Interviewer: What chemical problem does this site pose?

Designer: The target, a cyanovirin-N domain-containing protein from Aspergillus, presents strands and loops rich in nonpolar side chains. A binder has to cover these while finding partners for the polar backbone among them. The structures and outcomes here all come from computational prediction, with no experimental check.

Interviewer: The target sequence is: MRVQGILFLFGLGGACIATFTDTCSSLRLEDHVLFAKCQRSDHSYRFAPLNLNSCLGYQNGTIQKGKDAIRNLGCSFCLLNGARLQCMCYKGRGVIAPSLPLDLDTIISSHDGELNCDT

The starting minibinder is: MTFSEFLFENMEFDINNEIDKKRFAVFERIQSKLSESGAYDFSSSYVDKKKVKKAFDEIKKEYEKVDDEEIKKIFENFKKDFLEFLEKQ

Predicted structure:
């Protein structure tokens, strides 16, 4: 119990908060498509693409769950810092400025070497 | 501070302002050129200083053909800031 409880916390802490960066690496962004090298269930790897416009919307000056954030009168020129996304976004009234960084771990998951939008 | 964080720091543009429209156009050209030249990884973990300098030289040549002294001045200001950041590394 007590030793298993300690090992359980170490082992399952990551699993209970498992995000795509736990099973994927080598993240890069080409325009609005995220690529990552993701581990499959059999422990092999594949390069997985994900169209961020299927996962990200742009509302009220903020990139969040939704669709089509990367568009005219939305966001463009997106860059990654690790899994944190930041873009140049239209803020209304003619203002264009950087978005607040968004941790893609809060939006994206990986399963069997594939990237998906969180539900 | 990473290169991507530097690029985005305090970059705000009002496209209703004629000077800021030019600033944004220059910013767009710089970002596009750095991307297409491979001067940085989109993951922001790598910057090739030689490719950055080459990209700026190429943009400078493009702007020498443009009859707009404000565009040239804006470009040189962005170039100065970027190169000063790279020299700190």
């Amino acid at each position: 119990m007590r030793v298993q409880g300690i090992l359980f916390l170490f082992g399952l802490g990551g699993a209970c908060i498992a995000t795509f960066t736990d099973t994927c690496s080598s993240l890069r962004l080409e325009d609005h498509v995220l690529f990552a090298k993701c581990q499959r269930s059999d422990h092999s790897y594949r390069f997985a693409p994900l169209n961020l416009n299927s996962c990200l919307g742009y509302q009220n000056g903020t990139i969040q769950k939704g669709k089509d954030a990367i568009r005219n009168l939305g966001c463009s020129f997106c860059l990654l810092n690790g899994a944190r996304l930041q873009c140049m976004c239209y803020k209304g009234r003619g203002v264009i400025a950087p978005s607040l960084p968004l941790d893609l771990d809060t939006i994206i998951s990986s399963h069997d070497g594939e990237l998906n939008c969180d539900t | 501070m990473t290169f991507s964080e530097f690029l985005f720091e305090n970059m705000e543009f009002d496209i209703n302002n004629e000077i800021d429209k030019k600033r944004f156009a220059v910013f767009e050209r710089i970002q596009s050129k750095l991307s297409e030249s491979g001067a940085y990884d989109f993951s922001s973990s790598y910057v090739d200083k030689k490719k950055v300098k080459k990209a700026f030289d190429e943009i400078k040549k493009e702007y020498e053909k443009v009859d707009d002294e404000e565009i040239k001045k804006i470009f040189e200001n962005f170039k100065k800031d970027f190169l000063e950041f790279l020299e700190k590394q």

The first mutant combines F27W and F42K. What do those binder residues touch?

Designer: F27, in helix 2, rests on target M88. Loop residue F42 contacts target L29 and L79 and makes a backbone hydrogen bond with L80. The mutant is predicted to bind better and becomes the baseline. W27 reaches both F77 and M88, while K42 gives up L29 but keeps the rest. The larger ring may cover more nonpolar surface, though neither change is tested alone.

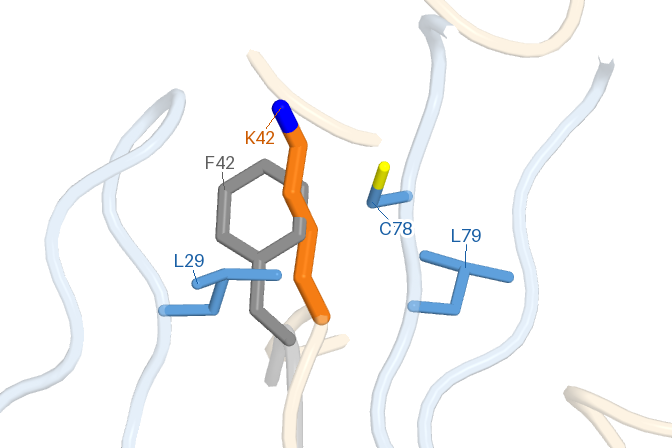
F42K beside target L29, C78 and L79, with the old side chain gray, the new one orange and target residues blue. These views use one predicted model apiece and draw its polar contacts as dashes; the discussion ignores those that don't recur across predictions.

Interviewer: What about S4A with F8P?

Designer: Both sit in helix 1. S4 touches target L79, and F8 lies across L79, Q86, C87, M88 and P98. The modelled interface deteriorates sharply, leaving no reliable placement for the binder. Proline removes a broad ring and can disrupt a helix, so I suspect F8P, but S4A could contribute.

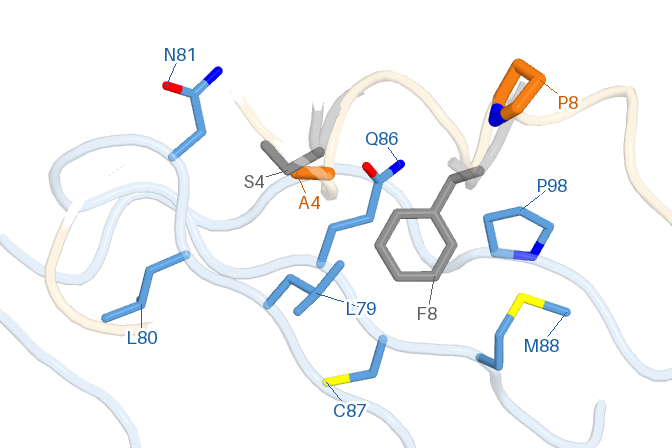
F8P and S4A with target L79, Q86, M88, P98 and their neighbours.

Interviewer: And M11Q?

Designer: In the baseline, this loop methionine only brushes target M88, I96, A97 and P98. The change is predicted to be strongly deleterious. Glutamine brushes the same residues, while binder S4 and L7 lose target L79. A polar amide may sit poorly in these nonpolar surroundings, but the contacts hardly explain so large an effect.

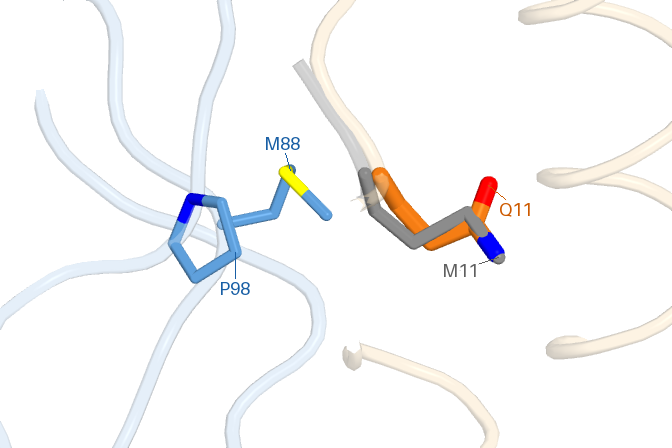
M11Q near target M88 and P98.

Interviewer: How about I15L with K42A?

Designer: Loop residue I15 touches target G94 and I96, and its backbone hydrogen-bonds to G94. K42 has its contact with target L79 and its bond to L80. Together the changes are predicted to be neutral. L15 keeps I96 and the G94 bond, while A42 keeps L79 but loses the L80 bond. Leucine probably supplies a similar enough nonpolar surface. The baseline stands.

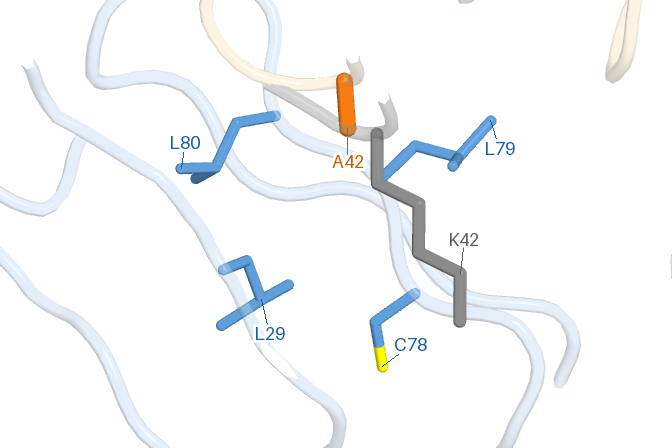
K42A from the double mutant, with target L29, C78, L79 and L80.

Interviewer: What does K42A do alone?

Designer: It removes the same lysine from beside target L79 and L80, and predicted binding is essentially unchanged. A42 merely grazes L80, binder L7 loses target L79, and binder Q31 loses target F77. The lysine seems dispensable, though alanine offers no gain and is not kept.

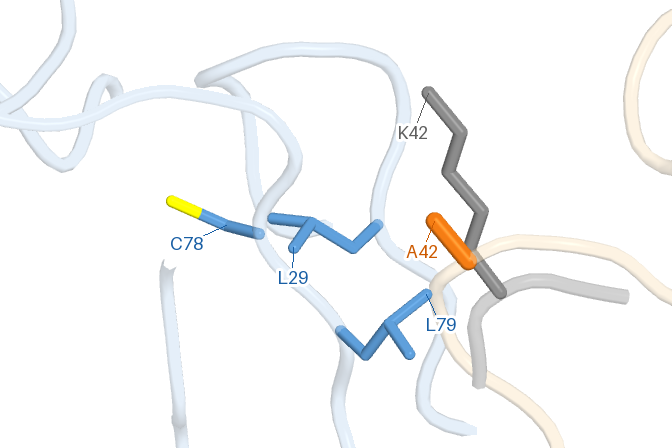
K42A near target L29, C78 and L79.

Interviewer: What happens with E28D?

Designer: Binder E28, in helix 2, leans against target F77. This mutant is predicted to bind worse. D28 still touches F77, but binder S4 loses target L79. Aspartate brings its charge closer to the backbone and suits helices less well, either of which might disturb the fit.

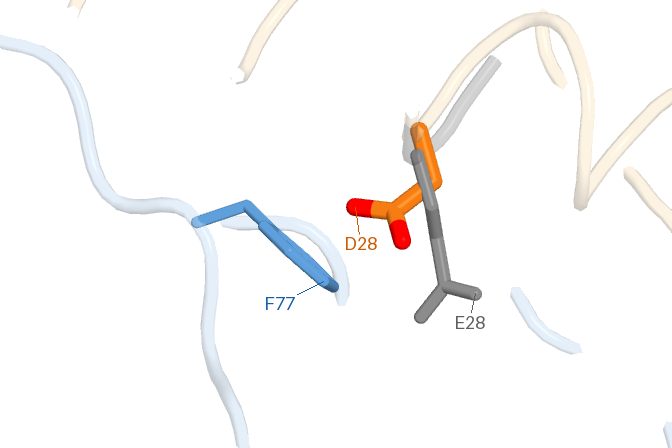
E28D beside target F77.

Interviewer: And I15E?

Designer: That replaces the isoleucine touching target G94 and I96, and the modelled interface deteriorates. E15 retains its G94 contact and backbone bond but loses I96, and binder N16 loses its hydrogen bond to the backbone of target R93. Since leucine is tolerated in a double mutant, this position probably needs a nonpolar group against I96.

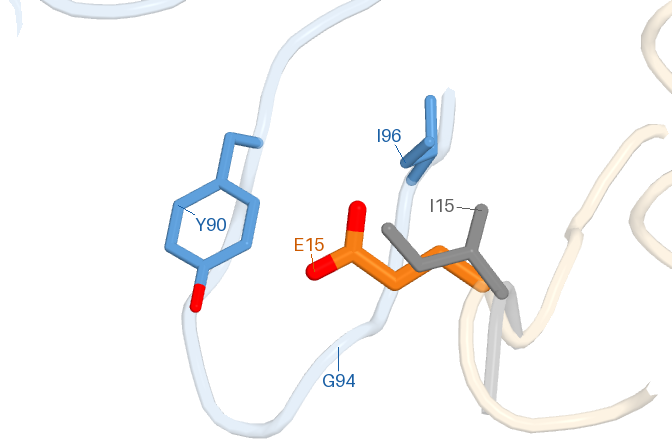
I15E with target Y90, G94 and I96.

Interviewer: What about T2H with D14L?

Designer: Both are loop residues. T2 touches and hydrogen-bonds to target N81, while D14 just skims target R93 and G94. Predicted binding is far worse, and no dependable pose emerges. Histidine may not fit against N81, or the aspartate may help shape its loop. The pair can't tell us which.

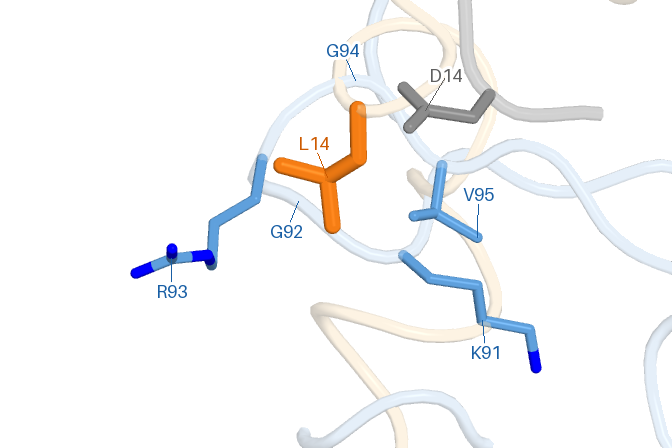
D14L, with the mutant laid onto the baseline pose, near target K91 through V95.

Interviewer: And F8D?

Designer: F8 is the helix 1 ring spanning target L79, Q86, C87, M88 and P98. The mutant is predicted to bind far worse, without a trustworthy pose. Burying a carboxylate on that largely nonpolar patch would be costly. Here the change stands alone, which supports F8 as an anchor.

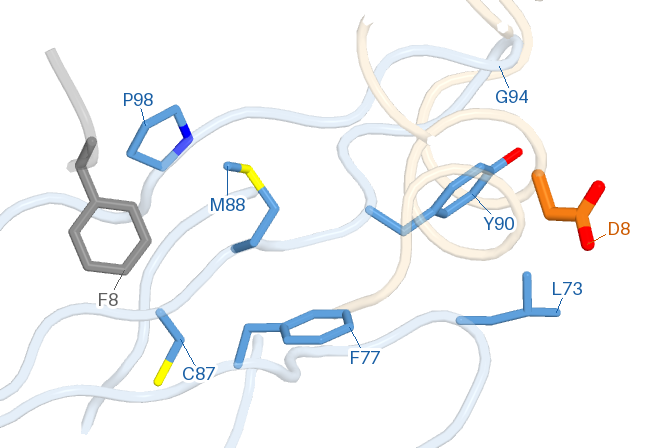
F8D, with the mutant laid onto the baseline pose, near target residues including F77, C87, M88 and P98.

Interviewer: How does N16Q with S43A fare?

Designer: Both loop residues hydrogen-bond to target backbone, N16 at R93 and S43 at L27. S43 also touches target R28 and L80. The modelled interface is about as good as before. Both bonds disappear, with Q16 only skimming R93 and G94, but A43 keeps R28 and L80. Neither bond looks essential, perhaps because water can replace them. Neither change is retained.

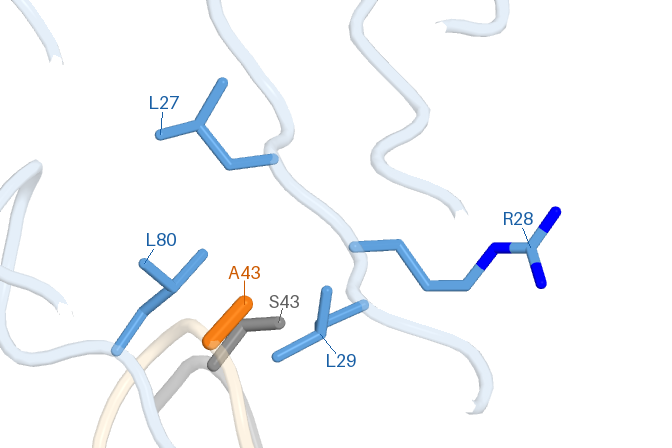
S43A with target L27, R28, L29 and L80.

Interviewer: What about reversing a charge with E9K?

Designer: E9, in the loop after helix 1, has no lasting contact with the target. The change is predicted to be neutral. Lysine finds no steady partner either, so the position probably faces solvent. The baseline keeps E9.

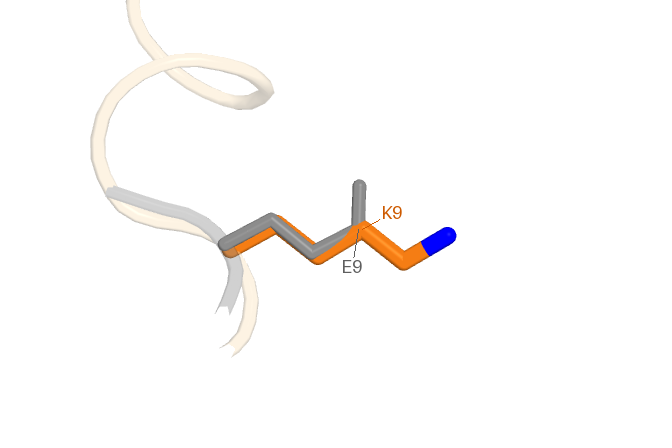
E9K, with no target residue close enough to draw.

Interviewer: And F13R?

Designer: Loop residue F13 lies against target M88 and forms a backbone hydrogen bond with I96. Arginine is predicted to be severely deleterious. The binder adopts a different pose, in which R13 has no steady target contact. A charged group likely cannot take the ring's place beside M88.

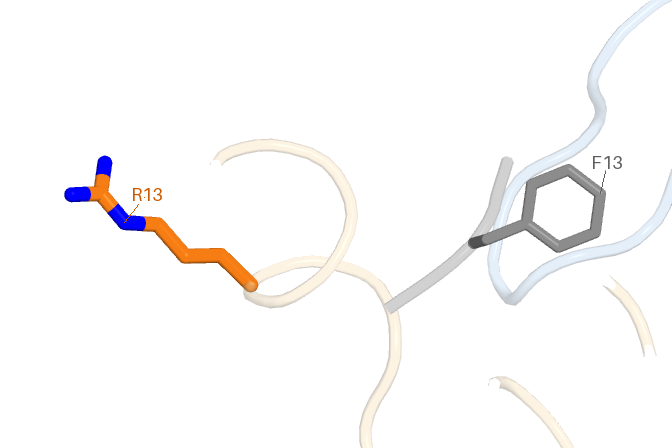
F13R, with the old binder laid onto the new pose and no target residue close enough to draw.

Interviewer: What about F13I with K42R?

Designer: These alter the ring on target M88 and the lysine at target L79 and L80. The pair is predicted to bind worse. I13 keeps the I96 bond but loses M88, and R42 instead bonds to the backbone of target L29 and G82. Binder F24 shifts from target I96 to F77 and M88, while binder E5 and N16 lose their bonds to target N81 and R93. The rearrangement apparently fails to repay those losses.

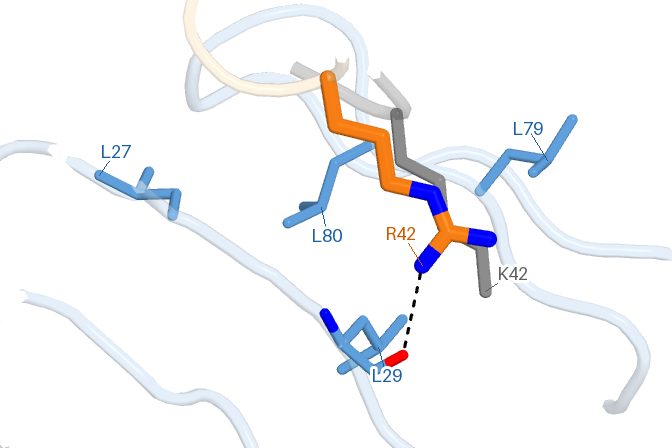
K42R, with the old binder laid onto the new pose, near target L27, L29, L79 and L80.

Interviewer: And F13I alone?

Designer: With only the ring beside target M88 replaced, the modelled interface also deteriorates. I13 again holds the I96 bond without reaching M88. Binder F24 gains target F77 and M88, and binder S45 bonds to target N81, but the E5 and N16 bonds go, as does S4's contact with target L79. So F13I is enough to cause a decline. Being nonpolar seems insufficient here, and the ring's size or shape probably matters.

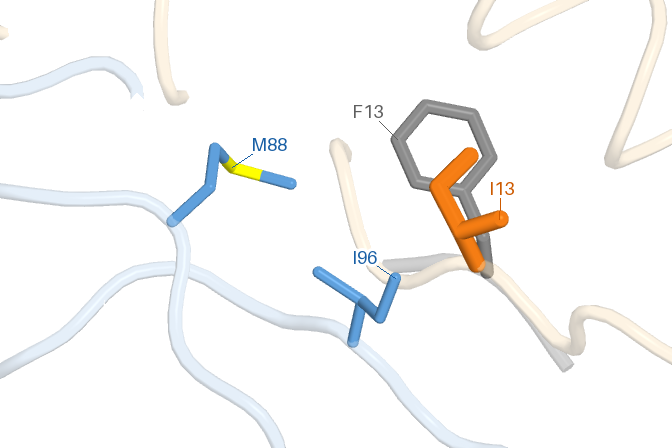
F13I with target M88 and I96.

Interviewer: How about F24V with S43D?

Designer: F24, in helix 2, contacts target I96. S43 touches target R28 and L80 and bonds to the L27 backbone. The mutant is predicted to bind much worse, and its placement is uncertain. Valine could leave a cavity, or aspartate could be repelled by a backbone carbonyl. Their effects can't be separated.

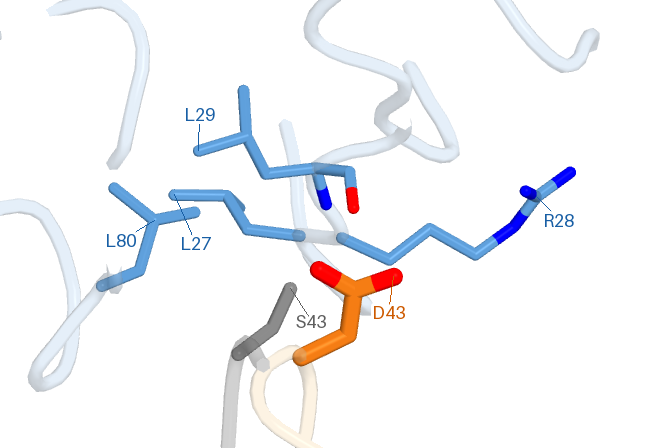
S43D, with the mutant laid onto the baseline pose, near target L27, R28, L29 and L80.

Interviewer: And S44T?

Designer: In the baseline, this loop serine has only a glancing contact with target L80. The change is predicted to be beneficial and is carried forward. T44 lightly touches target R28, while binder L7 and Y40 lose target L79. Those contacts don't explain the gain, although threonine's branching might steady the loop.

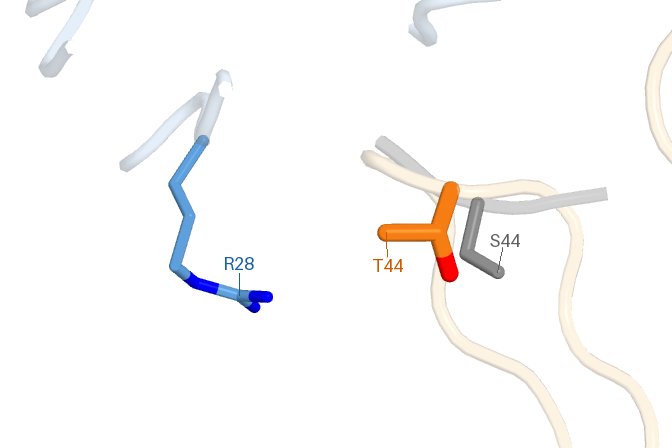
S44T beside target R28.

Interviewer: Which design comes out best overall?

Designer: The one carrying F27W, F42K and S44T, which is predicted to bind far better than the start. Its confidently modelled interface includes a salt bridge from binder D41 to target R28.

Its sequence is: MTFSEFLFENMEFDINNEIDKKRFAVWERIQSKLSESGAYDKSTSYVDKKKVKKAFDEIKKEYEKVDDEEIKKIFENFKKDFLEFLEKQ

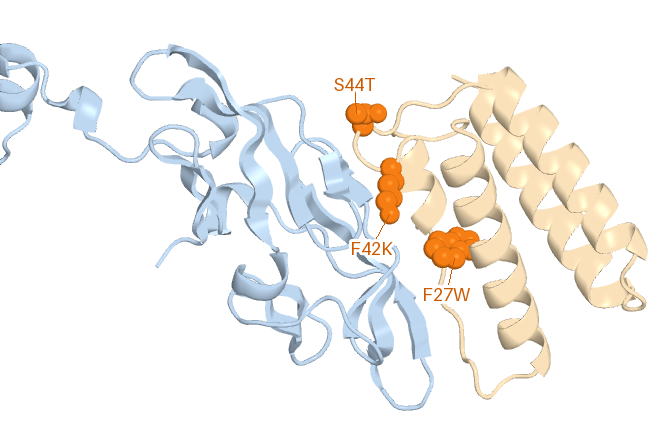
The final complex, with the target pale blue, the binder pale orange and side chains that differ from the start as orange spheres.

Interviewer: So what does this target want from a binder?

Designer: The predictions favor nonpolar cover for target F77, L79, M88, I96 and P98, alongside backbone hydrogen bonds to G94 and I96. On the binder, that means phenylalanine at 8 and 13 and an aliphatic side chain at 15. Methionine beats glutamine at 11, and glutamate beats aspartate at 28. F24 and W27 lie over target F77, I96 and M88, though the evidence for each comes from paired changes.

Toward the edge, the predictions favor threonine at 44 and tolerate lysine at 9, alanine at 42, and the loss of the side-chain hydrogen bonds at 16 and 43. They argue against putting charge at 8, 13 or 15, shrinking the ring at 13, and probably placing proline in helix 1.